A nanobody against a DeoR family transcriptional regulator

A lone aspartate stands out among the arginines of this binding site, which lies on a DeoR family transcriptional regulator from Actinomycetes (the sequence may cover just one domain). The binder is a nanobody, numbered sequentially along its chain. Every structure and outcome here reflects a prediction model's view of the interface, not a laboratory measurement.

Target: MASLSEFDREQAILSELDANGRVEVSDLSHRFGVSTVTVRKDLEGLERRGMLRRIRGGALVAPRVDEGAFDVRHRIAADAKRAVARQAAALVRPGDVIAVDSSTTCYYLAEELLRVQPLTVITNGLRTSSLLLQQSEAAVIMPGGVLRRASESMVGFLSDVLTGRGRVDKGFFGLVGLSLERGLLDLTPEEAHAKAALAQTCRQVYALFDSSKIERFGTHSFATIDRVTRLISDDGVPKEVHREWTRAGVAWDLVTPQAEEPARPARWRG

Starting nanobody: DVQLQASGGGSVQAGGSLRLSCVASQNISDFFPVGWYRQVPGSQRERVALINDDVINYAGSVEGRFTISRDNAKNSIYLQMNNLKPEDSAVYYCRAYYNEDYWGQGTQVTVSS

Predicted complex (target, then binder):
């Protein structure tokens, strides 16, 4: 009798938590065919990642999992995000109409685009829209909707016909995880739906991520790998993953992070 | 409601060439990605080549030997397959995407050693 892998057990635990709000160590041990020690280690790992809250004898659903505060995420893997963003910026030409999501990686992209003109940017990111409005000549379009505090983004767009299919030249999207099987992943259905809606309008779709996102868990897919024109990440992507996915037809840009330079001070113009 | 008709398959010896054609029943200039997949019985369908707007991606196993192209005036997608190997034997399916996937019926390619 073969035991479930650690990944399979984690998926089952999270699915049951989503459905029932709680899990019991003894029940999981019985169902998975593993020791209660193994189950407790699984729960400990998931709790450390913020995916649940442990209690005596089991676990409860964590408070709604989200990607965390923008300012915190902005600092994580900053060198890699900056390098990825610089590579992505080279794809943008004056006159383009582009979509840029609310992710911190795409915020770094917006910083690289400040002198590109003319440029039209459709974004659901509050920080990205404010940056472009205050510091660039870009035309900025926001689709409207409900604001999420953690992502500082608009979701639930008021117009699902923002643009017709293929009217946006290039779309740039961050993510919390990705895999060949599940595509590009996010943690909340609202953000995933928003990103999917933006991606639907784009002729080319680019995924921008630091290498820690490879095969990392996400609850909701917003695009399949076949929709992605190119993955842009840092050179920390495991060689085996890069080789395997390239063999499957995935196109990559892998960049080398550089030491972080001091950020230029923001200046208010009003 | 879009129909794709694949053709051009056949039997060839290793080292040979074939050109696959996929003709759409309507204009597909706004369809992307478009491309070719292949499937060996008992295996999952695998990507061979895609045109995603003006960017072309090839599976590593065919890069340098296969060339994908499209002719929007003829509503057609092509796959030129050179230096064919026995492992290229499969049913080849064309694909075009517009809000949903449209697939051709497949065309058999058989490469003998």
């Amino acid at each position: 009798m073969a035991s479930l892998s650690e990944f399979d057990r984690e998926q089952a635990i999270l699915s049951e938590l989503d459905a029932n709000g709680r899990v019991e160590v003894s029940d999981l041990s019985h169902r998975f065919g593993v020791s209660t020690v193994t189950v407790r280690k699984d729960l400990e790992g998931l709790e450390r990642r913020g995916m649940l809250r442990r209690i005596r004898g089991g676990a409860l659903v964590a408070p709604r999992v989200d990607e965390g505060a923008f300012d915190v995420r902005h600092r994580i893997a900053a060198d890699a995000k900056r390098a990825v963003a610089r590579q992505a910026a080279a794809l943008v030409r004056p006159g383009d109409v582009i979509a840029v999501d609310s992710s911190t990686t795409c915020y770094y992209l917006a910083e690289e685009l400040l002198r590109v003109q003319p440029l039209t940017v459709i974004t659901n990111g509050l920080r990205t829209s404010s940056l472009l409005l205050q510091q660039s000549e870009a035309a900025v379009i926001m689709p409207g909707g409900v604001l999420r505090r953690a992502s500082e983004s608009m979701v639930g767009f008021l117009s699902d016909v923002l643009t017709g299919r293929g009217r946006v030249d290039k779309g740039f999207f961050g993510l919390v995880g990705l895999s060949l099987e599940r595509g590009l992943l996010d943690l909340t259905p609202e953000e995933a739906h928003a990103k999917a809606a933006l991606a639907q309008t784009c002729r080319q779709v680019y995924a921008l991520f630091d290498s820690s996102k490879i095969e990392r868990f996400g609850t909701h897919s917003f695009a399949t790998i076949d929709r992605v024109t190119r993955l842009i990440s840092d050179d920390g992507v495991p060689k085996e993953v890069h080789r395997e996915w390239t063999r499957a037809g995935v196109a990559w840009d892998l960049v080398t992070p550089q030491a972080e330079e001091p950020a230029r001070p923001a200046r208010w113009r009003g | 409601d879009v129909q794709l008709q694949a053709s051009g398959g056949g039997s060839v010896q290793a080292g040979g060439s074939l050109r696959l054609s996929c003709v759409a029943s309507q204009n597909i200039s706004d369809f992307f990605p478009v491309g070719w997949y292949r499937q060996v019985p008992g295996s999952q369908r695998e990507r061979v080549a895609l045109i995603n707007d003006d960017v072309i991606n090839y599976a590593g196993s065919v890069e340098g030997r296969f060339t994908i192209s499209r002719d929007n005036a003829k509503n057609s997608i092509y796959l030129q397959m050179n230096n064919l190997k026995p492992e290229d034997s499969a049913v080849y399916y064309c694909r075009a995407y517009y809000n949903e996937d449209y697939w051709g019926q497949g065309t058999q390619v058989t490469v003998s050693s």

That aspartate is the target's D226, which sits in a helix and forms salt bridges with the binder's R47 and R95 and a hydrogen bond with its Y37. The binder's CDR1 and CDR3 lie against the target's R165, while CDR2 reaches R203, Q204 and T229. Each variant is made from the running best, initially this design, and mutations always refer to the binder.

1. One would expect the Y98S variant to bind more weakly than the running best. Y98, in CDR3, packs against the target's loop residue R165, and with serine the nanobody has no reliable placement. An aromatic ring offers arginine a broad face to lie on, which serine is probably too small to replace.

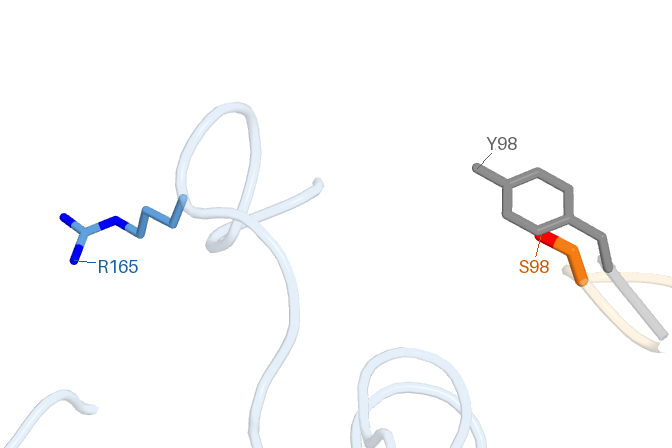
Y98S beside the target's R165, with the old side chain gray, the new one orange and target residues blue. Only one of the repeated predictions is pictured each time, with dashes for its possible hydrogen bonds; a bond that most other predictions lack is treated as absent in the text.

2. Predicted binding by the N52D variant trails that of the running best. N52, in CDR2, grazes the target's R203, Q204 and the stretch from D226 to T229, and the aspartate version does not dock convincingly. The shape hardly changes, so charge is the likely cause, perhaps through repulsion from D226.

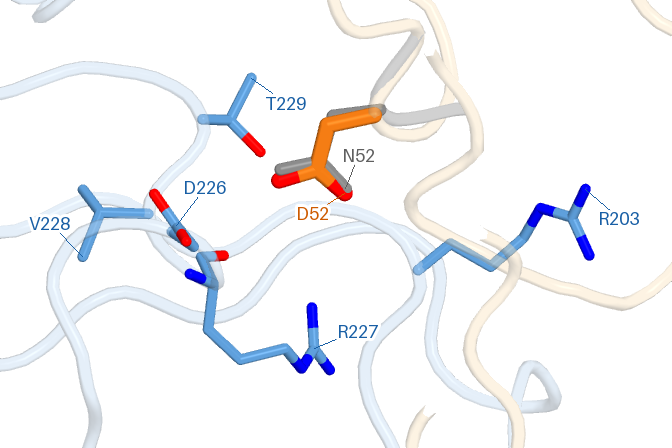
N52D laid onto the earlier design's pose, with the target's R203 and D226 through T229.

3. For this binder, D53Y is predicted to hinder binding. D53, also in CDR2, makes a salt bridge with the target's R203 and both hydrogen-bonds to and packs against Q204. Tyrosine leaves the binding mode uncertain, plausibly because a bulky neutral ring cannot supply the charge pairing.

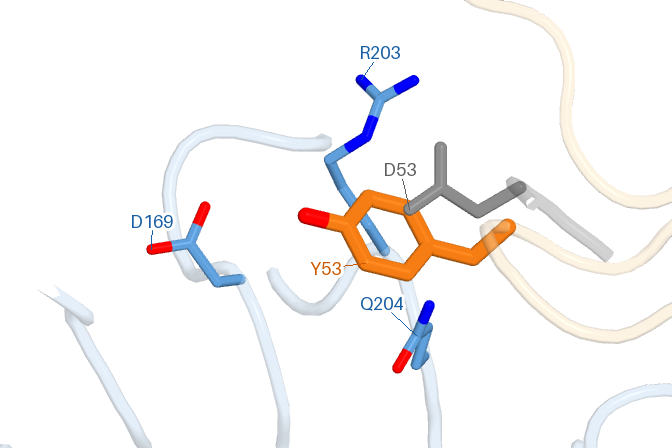
D53Y laid onto the earlier design's pose, with the target's D169, R203 and Q204.

4. If N57M is tested, it should come out behind the running best. N57, in CDR2, only brushes the target's T229, G249 and A251, yet methionine yields no dependable complex. Such light contacts explain little, though a short polar side chain may suit this spot better than a long hydrophobic one.

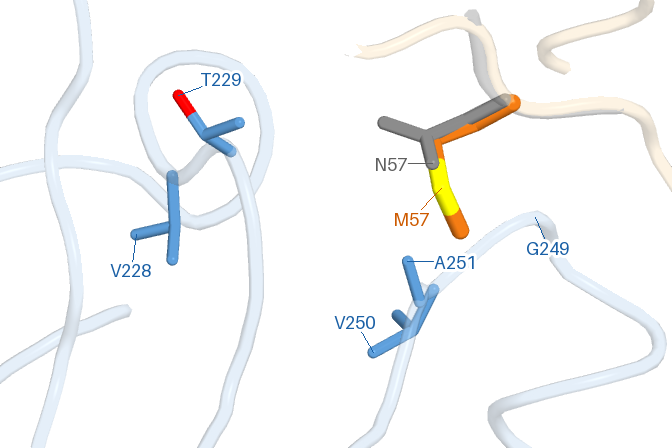
N57M laid onto the earlier design's pose, near the target's T229, G249 and A251.

5. Compared with the running best, the D53R variant is expected to bind more weakly. The acid that pairs with the target's R203 becomes a base, and no clear pose emerges. Together with D53Y, this suggests that the position wants a small, negatively charged side chain.

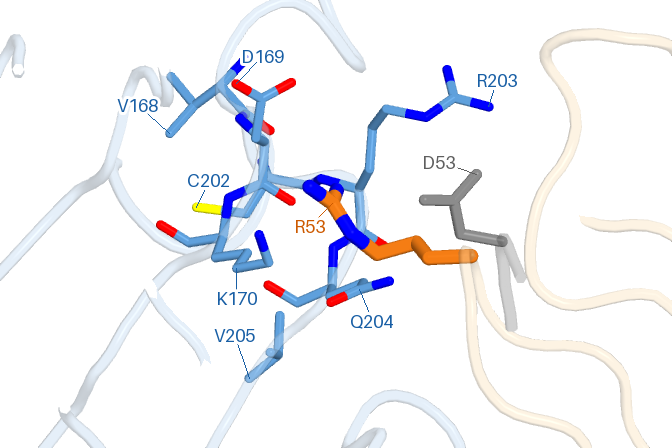
D53R laid onto the earlier design's pose, with target residues including D169, K170, R203 and Q204.

6. Modelled binding by the F32I variant falls short of the running best. F32, in CDR1, packs against the target's R165, C202 and R203, and its backbone hydrogen-bonds to R165. With isoleucine the model cannot settle on an arrangement, so hydrophobicity alone seems insufficient and the flat ring probably matters.

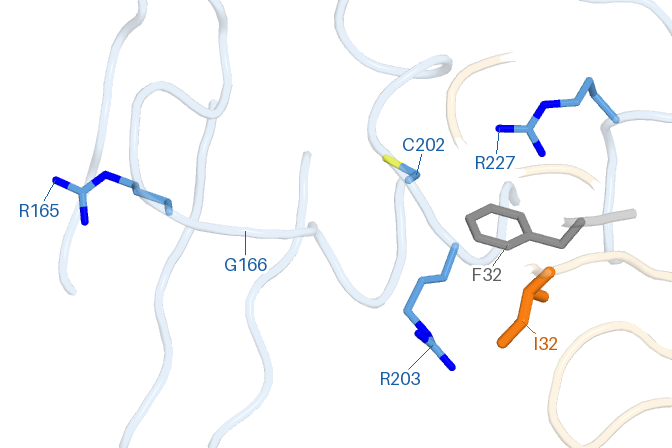
F32I with the target's R165, G166, C202, R203 and R227.

7. N99Y is predicted to help binding greatly. N99, in CDR3, offers just a hydrogen bond to the target's Q200. Tyrosine packs against R165, R167, Q200 and T201 and hydrogen-bonds to the backbone of G166, while its own backbone bonds to Q200. Elsewhere, the binder's D30 gains a backbone hydrogen bond to R167, and its P33 packs on R227. The ring appears to bridge a target loop and helix, helping to seat CDR1 too. This variant becomes the running best.

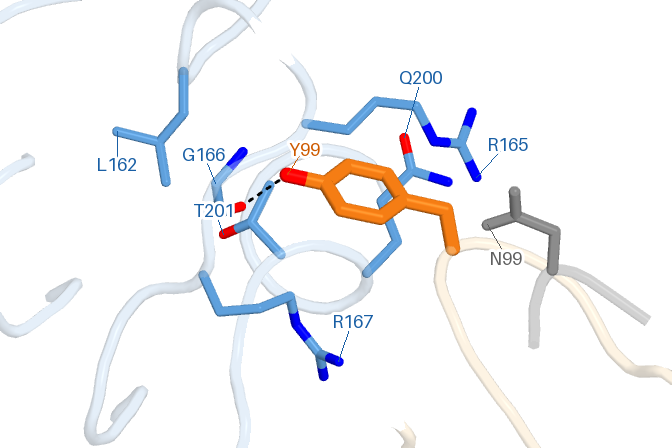
N99Y with the target's L162, R165, G166, R167, Q200 and T201.

8. If tested, F32Y should come out far behind the running best. F32 now packs on the target's R203, and tyrosine keeps that contact and adds a hydrogen bond to it. However, the binder's D30 loses the salt bridge it makes with R203 in the running best. The hydroxyl may compete for the arginine, a poor trade.

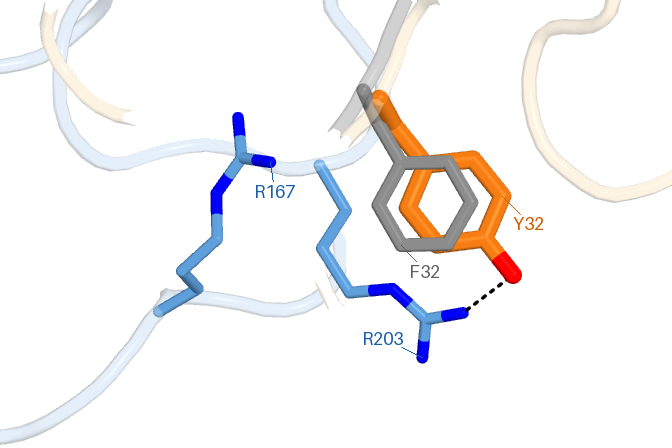
F32Y with the target's R167 and R203.

9. One would expect the Y58N variant to bind more weakly than the running best. Y58, in CDR2, lightly touches the target's T246 and G249, and asparagine keeps only the touch on G249. So small a change in contacts does not readily account for the result.

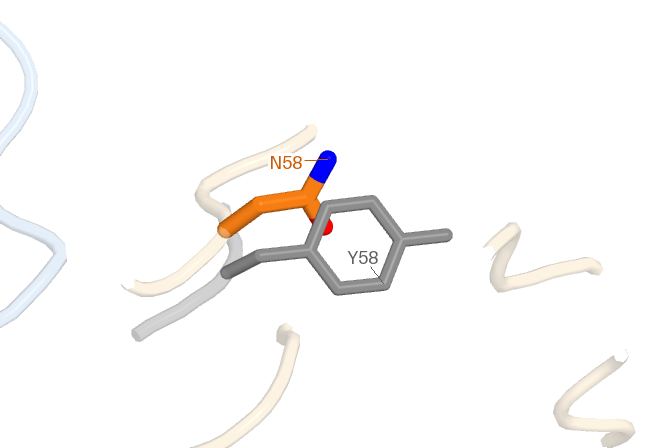
Y58N, with no target residue close enough to be drawn.

10. Predicted binding by the Y97I variant lags far behind that of the running best. Y97, in CDR3, packs against R227 in a target helix, and with isoleucine no trustworthy pose remains. A branched aliphatic side chain presumably cannot match a ring as a partner for arginine.

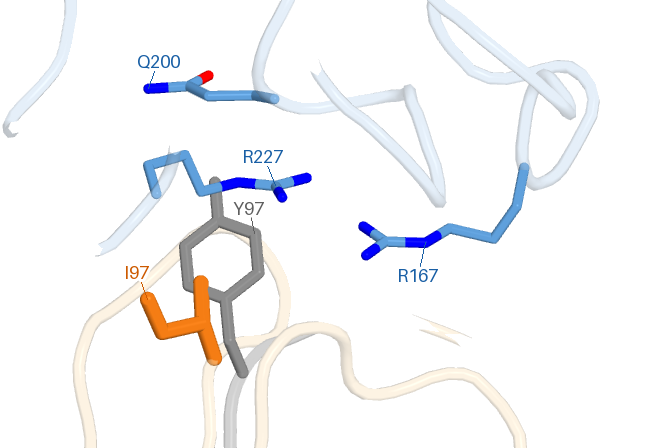
Y97I with the target's R167, Q200 and R227.

11. For this binder, Y58K is computed to hinder binding. Like asparagine, lysine skims the target's G249 but loses T246, and here the binder's P33 also comes off R227. Since both replacements do worse, the tyrosine ring may support the nanobody's local shape, although the contacts do not establish this.

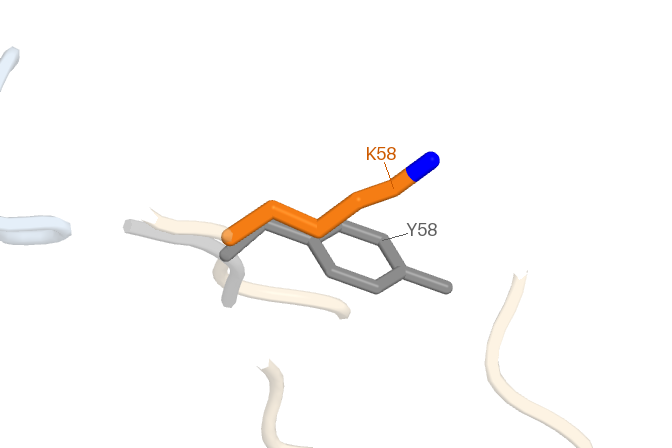
Y58K, with no target residue near enough to appear.

12. In a test, F32W should finish far behind the running best. Phenylalanine rests on the target's R203, whereas tryptophan gives no credible docking. The indole may be too large. With isoleucine and tyrosine also doing worse, the position seems sensitive to the exact size and shape of phenylalanine.

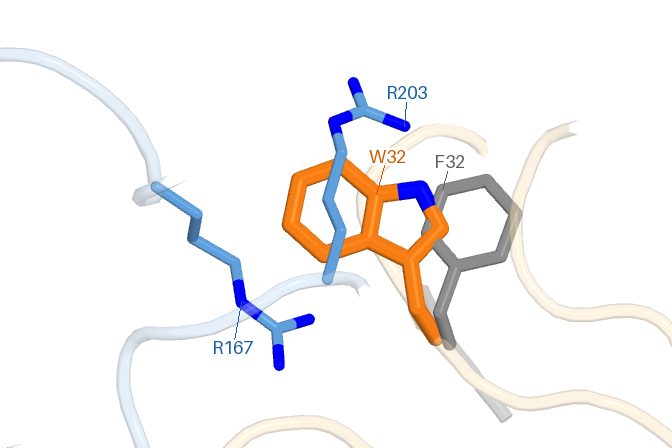
F32W with the target's R167 and R203.

13. One would expect the N52H variant to bind more tightly than the running best. In that design N52 packs on the target's loop residue T229. Histidine keeps the packing and adds a hydrogen bond to T229, and the binder's N57 gains one to the backbone of the same residue. Imidazole seems to provide a useful polar partner without the negative charge of the earlier aspartate. This variant becomes the running best.

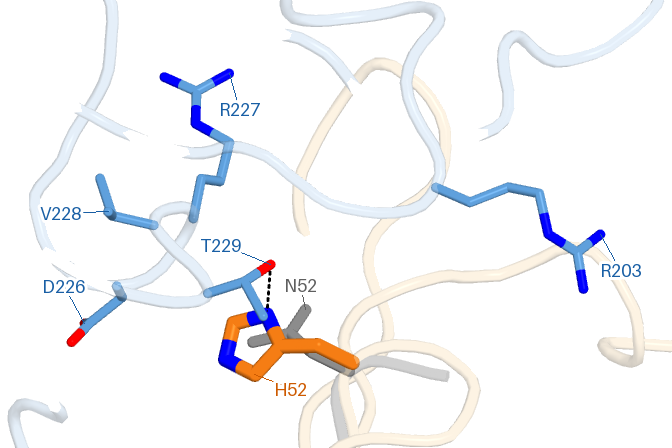
N52H with the target's R203 and D226 through T229.

14. Modelled binding by the S29D variant falls far below that of the running best. S29, in CDR1, has no consistent contact with the target. Aspartate just reaches R203, while the binder's Y99 loses its packing on T201. An acid beside the binder's D30 might disturb the loop, but the contacts hardly explain so large a drop.

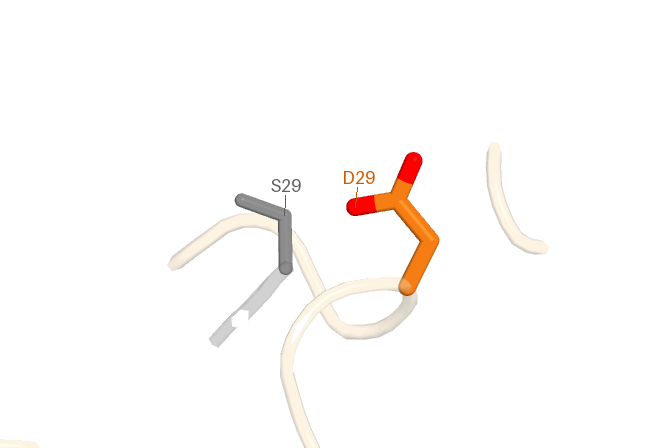
S29D, with no target residue within drawing distance.

The best design overall carries N99Y and N52H. It is predicted to bind far better than the starting nanobody, with moderate confidence in the modelled interface.

Final nanobody: DVQLQASGGGSVQAGGSLRLSCVASQNISDFFPVGWYRQVPGSQRERVALIHDDVINYAGSVEGRFTISRDNAKNSIYLQMNNLKPEDSAVYYCRAYYYEDYWGQGTQVTVSS

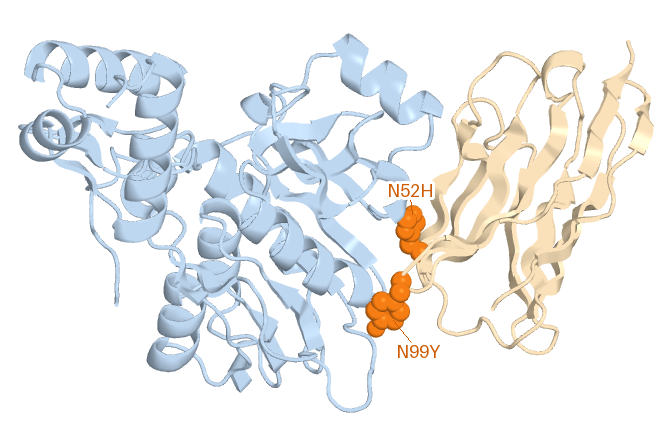
The final complex, with the target pale blue, the binder pale orange and the side chains changed by N52H and N99Y as orange spheres.

The predictions favor a binder that meets this target's arginines with aromatic rings: F32 on R203, Y97 on R227 and Y98 on R167 (R165 at the start). They also favor tyrosine at binder position 99, against the target's Q200 and T201. In CDR2 they prefer polar side chains, with H52 and N57 bonding to the target's T229 and D53 lying against R203 and Q204, and they favor keeping Y58 despite its light contact. The binder's framework residues Y37 and R47 hold the target's D226 in both the starting and final models, though neither was varied.

The predictions argue against replacing the binder's rings with small or aliphatic side chains, enlarging F32 even by a hydroxyl, or putting a bulky or basic residue at 53 or methionine at 57. Nor does an arginine-rich surface welcome acids everywhere: aspartate at binder position 29 or 52 is expected to weaken binding.